The target was alkylmercury lyase from Streptomycetaceae.

Target sequence: MRITVLTVPECPNAPLALERITAALAGRTPKVELVEVHDQEQAAEHGMTGSPTILLDGVDLFPPAGAAASVSCRLYRDADGTVAGAPSVAALREAFTGAGRAETRAPANCSPP

Starting minibinder sequence: MSREEYIRLLRRLAERIRRADMSEKARREILVYVFAIINALKVNRSLEQLQYNLEQIRESMDEDRKKLEQHPVFRELMAILERILREFDPSSNQ

Backbone model:
């Protein structure tokens, strides 16, 4: 199991995302790597649809509908409507376990042009 | 104003927000938007991409208007975003 956090340089949301990922892992220690993406071509190459993007074994945990690769900030909203630069701990925990959950969940609020 | 001048203005606003008398929840929400706008100014080379990404941020801020507009720094941020959208509008630079 490998978690990849795709981010742009100086992204203030990357530390937030890493903190929430650690909390959601609840003591599990998979490989977690931070990958800096510097331009649109690298975003397309790595599958970044805004910073930060969180991949589990190369798959976006919160795939936005129809999103294009992007180096812009990715905005997340949790179930109570709160905007943040990263998914909530609860959302990450559900995505990491997958067990006992229906596949229906709130879609990401990112839209491409 | 240039993009760099707006980025400096927004960074100074972020410092004011860090010190402002408000809940930590509201502070974090407003700062998310400040840094999203700074990022859009830094990474979107074309005016069309800049316009698109700033419009997405504006739509998200509009959803939060009722709960955040009580904060003067949020209203100031909205005004700055509207200025940027006007000054860097691809259709008005032809």
């Amino acid at each position: 199991m490998r978690i990849t956090v795709l981010t742009v340089p100086e992204c203030p949301n990357a530390p937030l995302a890493l903190e929430r990922i650690t909390a959601a892992l609840a003591g599990r220690t998979p490989k977690v790597e931070l990958v800096e993406v510097h331009d649109q071509e690298q975003a397309a190459e790595h599958g970044m649809t805004g910073s930060p993007t969180i991949l589990l074994d190369g798959v976006d945990l919160f795939p936005p509908a129809g999103a294009a690769a992007s180096v812009s900030c990715r905005l997340y909203r949790d179930a109570d409507g709160t905007v943040a630069g990263a998914p909530s701990v609860a959302a990450l925990r559900e995505a990491f376990t997958g067990a006992g959950r229906a596949e229906t969940r709130a879609p990401a609020n990112c839209s491409p042009p | 104003m240039s993009r760099e001048e707006y980025i400096r203005l927004l960074r100074r606003l972020a410092e004011r927000i860090r010190r402002a008398d408000m809940s930590e929840k509201a502070r974090r929400e407003i700062l998310v938007y400040v840094f999203a706008i700074i990022n859009a100014l830094k990474v979107n080379r074309s005016l069309e991409q800049l316009q698109y990404n700033l419009e997405q941020i504006r739509e998200s801020m509009d959803e939060d208007r009722k709960k955040l507009e009580q904060h003067p720094v949020f209203r100031e941020l909205m005004a700055i975003l509207e200025r940027i959208l006007r000054e860097f509008d691809p259709s008005s630079n032809q």

Every structure and every effect on binding described here was predicted by computation, not measured.

The first candidate changed the binder's Tyr33 to Glu and Gln56 to Glu, and it was predicted to bind far less strongly than the starting design, our reference. Tyr33, on helix 2, had packed against the target's Leu75 and Val83 and hydrogen-bonded to its Arg77, while Gln56 had no steady contact. The variant could not be placed reliably, perhaps because a charged glutamate was a poor substitute for a ring on that hydrophobic patch.

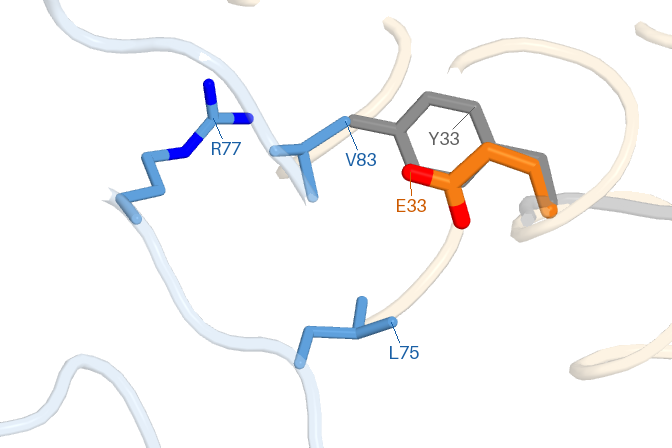
Tyr33 to Glu, laid onto the reference pose near the target's Leu75, Arg77 and Val83, with the old side chain gray, the new one orange and target residues blue. Only one of the repeated predictions is pictured each time, with dashes for its possible hydrogen bonds; the text goes by what most predictions agree on, which may be fewer bonds.

From what the model said, changing Glu29 to Gly and Val32 to Asn likely diminished binding a great deal. These helix 2 residues had rested on a target strand, Glu29 on Thr82 and Val83, and Val32 on Ala84. No dependable pose emerged. Glycine removes a side chain and asparagine brings a polar one, so either could have undone that packing.

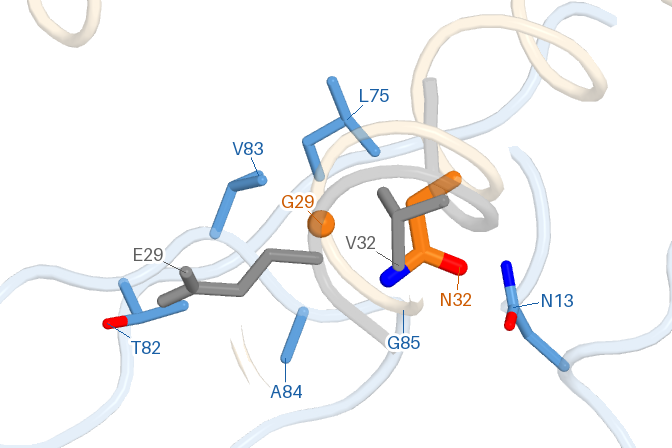
Glu29 to Gly and Val32 to Asn, with the target's Thr82, Val83 and Ala84.

With Glu29 to Arg and Lys42 to Met, we expected binding much weaker than the reference's. The first change reversed a charge beside the target's Thr82, and the second removed the amine that had formed a salt bridge with the target's Glu10. Without a trustworthy pose, I could not say which mattered more.

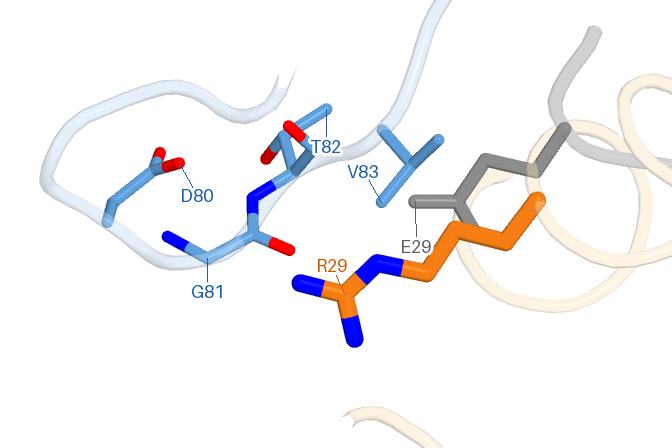
Glu29 to Arg, near the target's Asp80, Thr82 and Val83.

Set against the reference, a candidate with Val32 to Gln, Asn39 to Asp and Asn44 to Leu ranked far lower for predicted binding. Besides the Val32 contact, it disturbed the binder's hold on a target loop, where Asn39 had hydrogen-bonded to the Cys73 backbone and Asn44 to Ser72. Neither aspartate nor leucine normally donates a side-chain hydrogen bond, which may have contributed, although the new pose was too uncertain to tell.

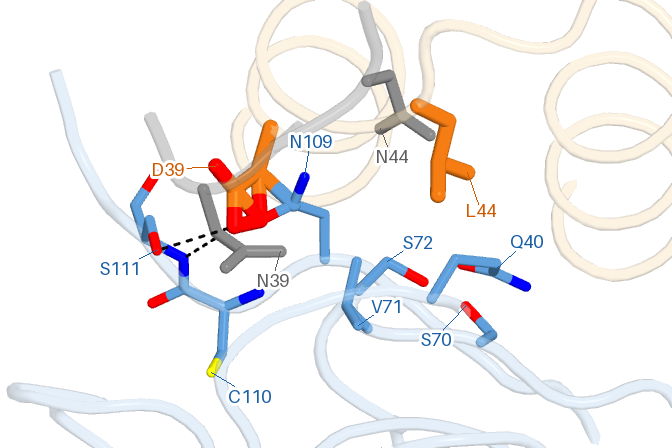
Asn39 to Asp and Asn44 to Leu, with the target's Ser70, Val71 and Ser72.

With Phe35 to Met and Asn39 to Met, the binder gripped the target better in the model. Met35 lay on the target's Pro12, as the phenylalanine had. Met39 gave up the Ser72 contact and the backbone hydrogen bond, but kept its packing on Cys73 and reached Pro12 too. Flexible, nonpolar side chains plausibly suited this proline and cysteine surface. The pair was carried forward into a new reference.

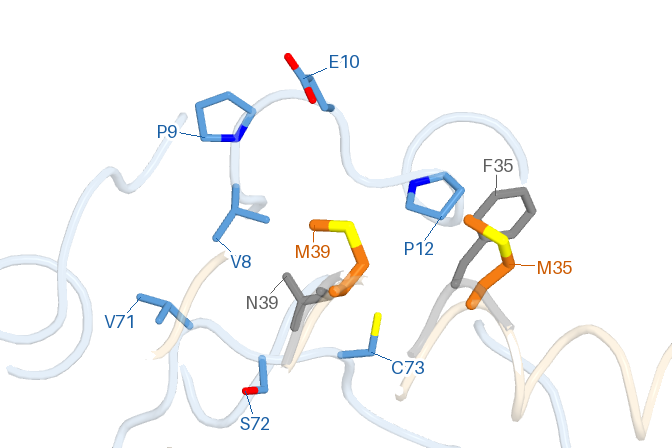
Phe35 to Met and Asn39 to Met, with the target's Pro12, Ser72 and Cys73.

Changing Val32 to Lys and Asn44 to His left a much weaker predicted binder. In the reference, Val32 packed on the target's Val83 and Ala84, and Asn44, in the loop after helix 2, still bonded to its Ser72. The model found no convincing arrangement for this candidate. I suspected that a long, charged lysine fitted poorly where a compact valine had been, but the histidine could also have been responsible.

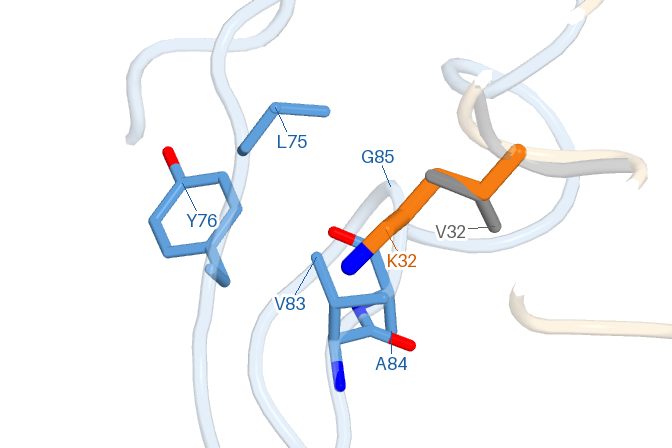
Val32 to Lys, laid onto the reference pose beside the target's Val83 and Ala84.

When Glu29 went to Met and Glu63 to Leu, the binder was predicted to bind about as strongly as before. Met29 preserved the packing on the target's Thr82 and Val83. On helix 3, Leu63 traded a salt bridge with the target's Arg77 for packing against it. Meanwhile the binder's Lys25 paired with the target's Asp80, and its Lys67 no longer sat near the like charge of Arg77. Gains and losses may have balanced, and the reference stood.

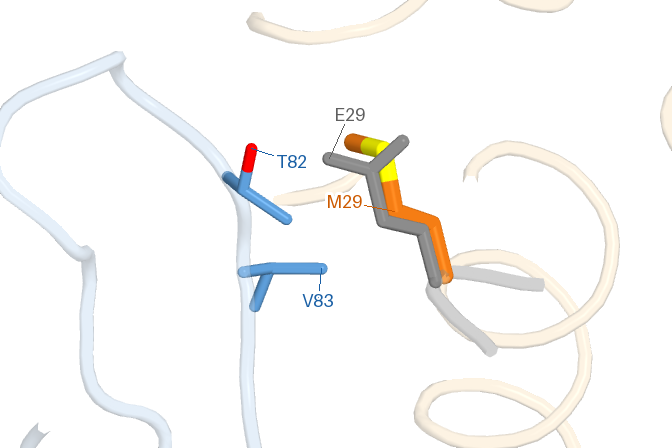
Glu29 to Met, against the target's Thr82 and Val83.

According to the model, Ala36 to Gly with Lys42 to Phe likely weakened binding sharply. Ala36 had set its methyl group against the target's Cys73, and glycine both removes that group and tends to destabilize a helix. Phenylalanine, for its part, could not pair with the target's Glu10. Both explanations remained guesses, because the pose was unresolved.

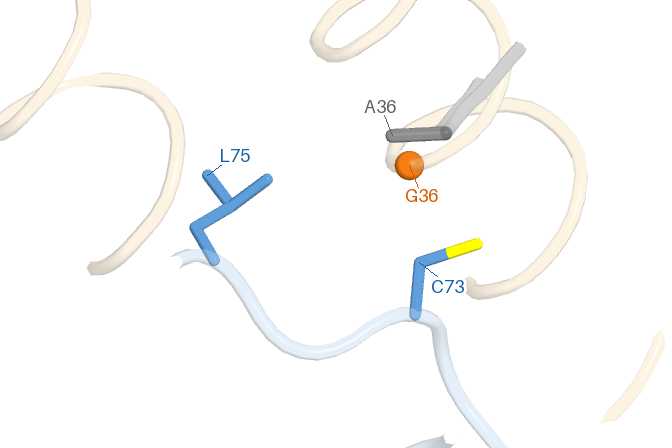
Ala36 to Gly, beside the target's Cys73 and Leu75.

For the candidate with Val32 to Thr, Ile57 to Phe and Ser60 to Trp, we expected stronger binding than the reference's. Ile57 had made no steady contact, whereas Phe57 reached the target's Cys73 and Leu75. Ser60 had only hydrogen-bonded to the target's Arg77; Trp60 kept the backbone bond and spread across Leu75, Tyr76, Arg77 and Val83. Thr32 still touched the target's Ala84, though no longer Val83.

The binder's Glu29 and Lys67 also gained hydrogen bonds to the target backbone, at Val83 and Gly81 respectively. The two rings on helix 3 probably helped by covering hydrophobic surface, although no change was tested alone. All three entered the reference.

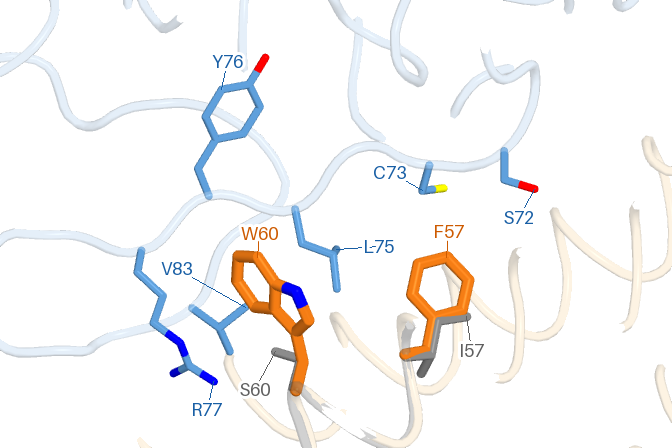
Ile57 to Phe and Ser60 to Trp, with the target's Cys73, Leu75, Tyr76, Arg77 and Val83.

Compared with this reference, Glu63 to Trp with Asp64 to Trp ranked far lower for predicted binding. Both acids had formed salt bridges with the target's Arg77, and the candidate had no reliable pose. Two bulky rings may have crowded the arginine while leaving it without an acidic partner.

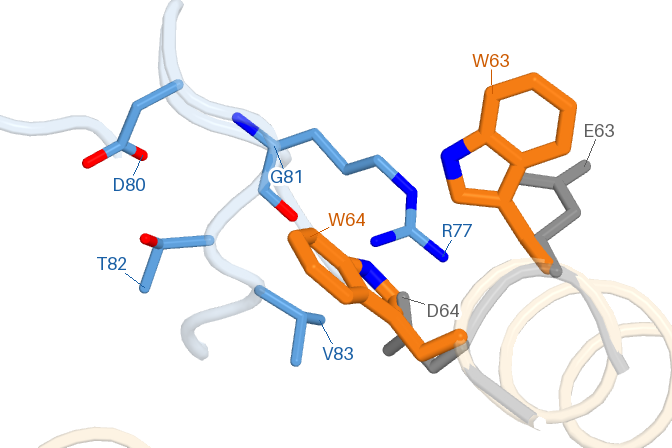
Glu63 to Trp and Asp64 to Trp, laid onto the reference pose around the target's Arg77 and Gly81.

With Glu29 to Asp, Phe57 to Leu and Glu63 to Asp, the modelled grip was much worse. Asp29 kept its contacts with the target's Val83 but lost Thr82, Leu57 kept Leu75 but lost Cys73, and Asp63 only grazed Arg77. The binder's Thr32 did pick up the target's Val83. Each change looked conservative, yet each shortened a side chain, and the lost reach probably added up.

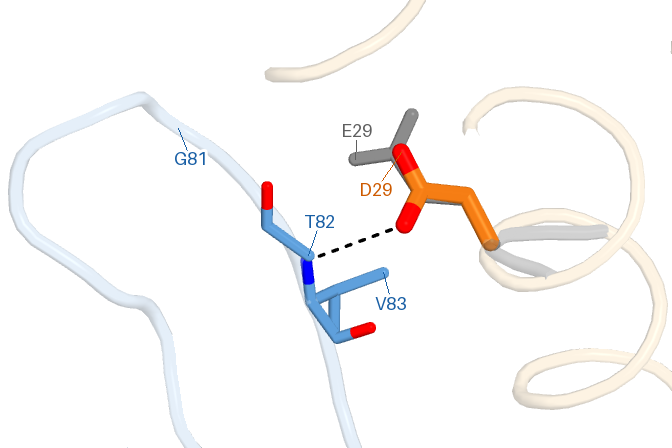
Glu29 to Asp, near the target's Gly81, Thr82 and Val83.

Glu29 to Arg together with Met39 to Gln made for a far weaker predicted binder, which could not be positioned with confidence. Arginine again displaced the glutamate that had packed on and bonded to the target's strand. Glutamine is close to methionine in length, but its polar tip may have been unsuited to the target's Pro12 and Cys73.

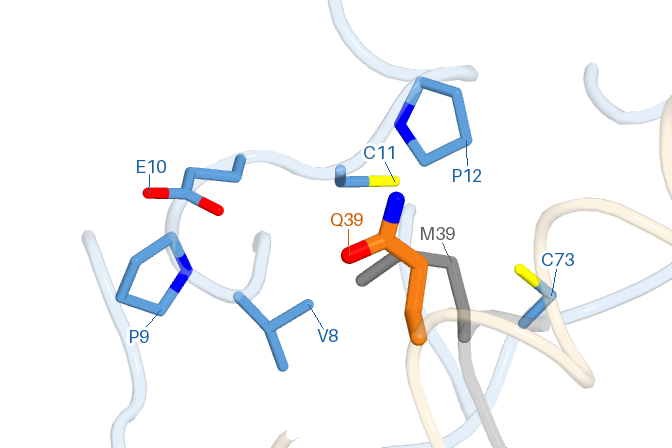
Met39 to Gln, laid onto the reference pose near the target's Pro12 and Cys73.

When Tyr33 became Met and Lys67 became Leu, the binder was predicted to bind much less strongly. Met33 still met the target's Leu75, but lost the Val83 packing and the Arg77 hydrogen bond. Leu67 ended the like-charge encounter with Arg77, but also gave up the bond to the target's Gly81. The binder's Glu29 let go of Val83 as well, suggesting that these contacts supported one another.

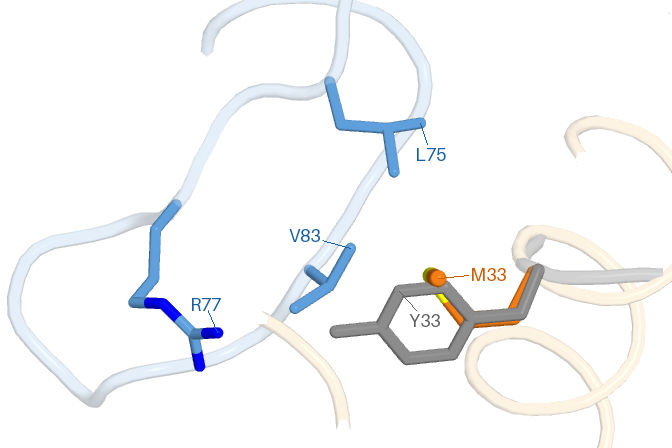
Tyr33 to Met, with the target's Leu75, Arg77 and Val83.

The model indicated that Glu63 to Leu with Asn93 to His likely enhanced binding. Leu63 surrendered the salt bridge and scarcely brushed the target's Arg77, while position 93, in the binder's tail, had no steady contact before or after. The contacts did not explain the gain, though they suggested that this salt bridge was dispensable with the binder's Asp64 still present. Both changes joined the reference.

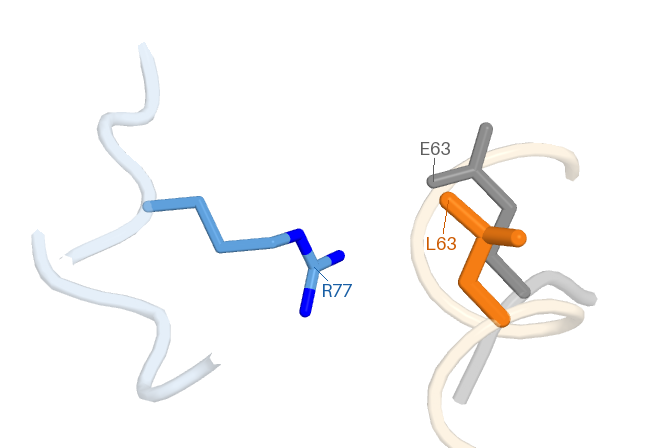
Glu63 to Leu, beside the target's Arg77.

For Met35 to His, Gln49 to Asp and Asp64 to Asn, we expected binding far below the reference's. His35 left the target's Pro12 and hardly touched Cys73, and Asp49 lost the glutamine's packing on the target's Gln40. Asn64 bonded to the target's Gly81 backbone instead of pairing with Arg77, and the binder's Trp60 lost its backbone bond to that arginine. A new salt bridge from the binder's Lys25 to the target's Asp80 apparently could not compensate.

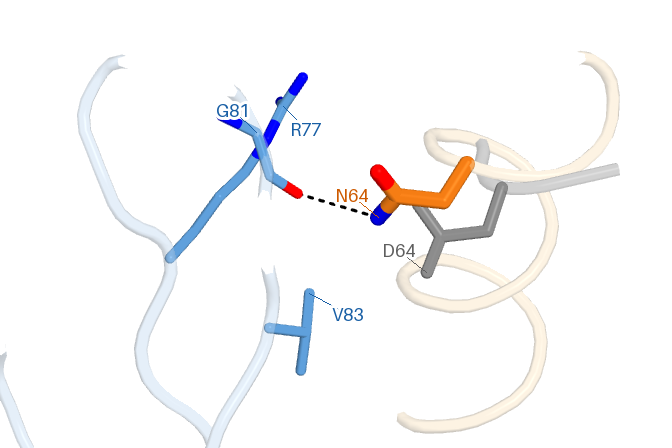
Asp64 to Asn, with the target's Arg77, Gly81 and Val83.

Next to the reference, Glu29 to Tyr with Tyr33 to Leu ranked much lower in predicted binding. Tyr29 packed on the target's Thr82 and Val83 but made no hydrogen bond there. Leu33 kept only a glancing contact with the target's Leu75, and the backbone bond from the binder's Trp60 to Arg77 disappeared. Hydrophobicity alone seemed insufficient at position 33, where tyrosine had offered both a broad ring and a hydroxyl.

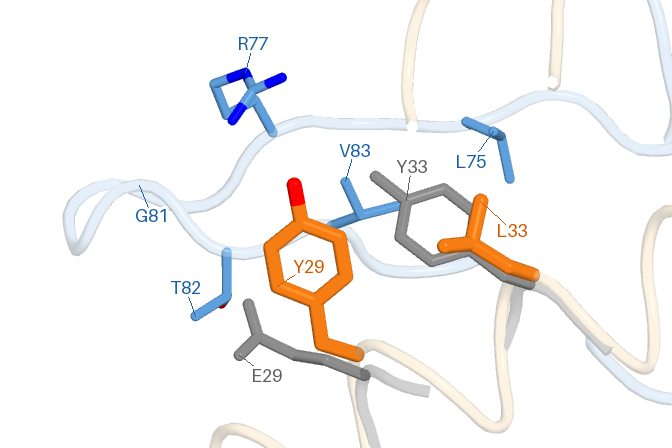
Glu29 to Tyr and Tyr33 to Leu, with the target's Leu75, Arg77, Thr82 and Val83.

With Gln49 to Ser and Asp64 to Glu, the binder's computed hold on the target was much poorer. Ser49 lost contact with the target's Gln40. Glu64 kept the salt bridge to its Arg77, yet the binder's Trp60 lost its backbone bond and Glu29 its packing on the target's Val83. The longer acid may have shifted the interface, but I could not separate that from the loss at position 49.

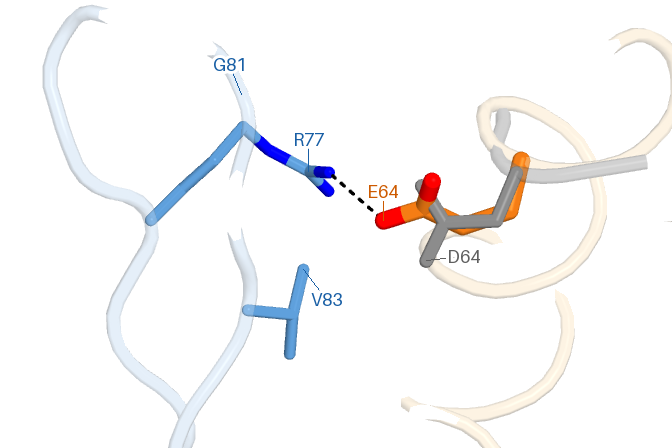
Asp64 to Glu, with the target's Arg77, Gly81 and Val83.

The best design was therefore the reference carrying Thr32, Met35, Met39, Phe57, Trp60, Leu63 and His93. It was predicted to bind far better than the starting design, with a confidently modelled interface.

Its sequence was: MSREEYIRLLRRLAERIRRADMSEKARREILTYVMAIIMALKVNRSLEQLQYNLEQFREWMDLDRKKLEQHPVFRELMAILERILREFDPSSHQ

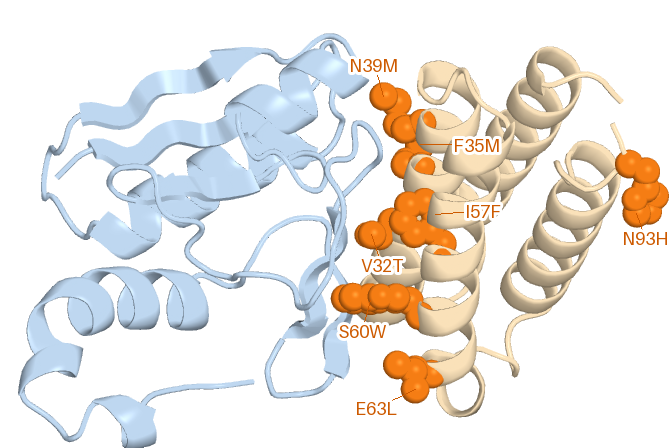
The whole final complex, with the target pale blue, the binder pale orange and side chains that differ from the start as orange spheres.

So what did this target want? The predictions favored broad hydrophobic coverage from two binder helices. On helix 2, that meant methionines at 35 and 39 over the target's Pro12, with Met39 and Ala36 against Cys73, a compact valine or threonine at 32 beside Ala84, and tyrosine at 33 spanning Leu75, Val83 and Arg77. On helix 3, it meant aromatic rings at 57 and 60, covering the target from Cys73 to Arg77 and across to Val83.

Around that core, the predictions favored keeping the binder's Glu29 on the target's Thr82 and Val83, Asn44 and Asn53 bonded to Ser72, Gln49 on Gln40, Lys67 bonded to Gly81, and Asp64 paired with Arg77. Position 63 did not need an acid. They disfavored candidates that replaced Tyr33, put larger polar residues at 32, swapped either methionine for a polar residue, shortened several contacting side chains, or placed tryptophans at both 63 and 64. Because the changes always came in groups, these preferences remained inferences about individual positions.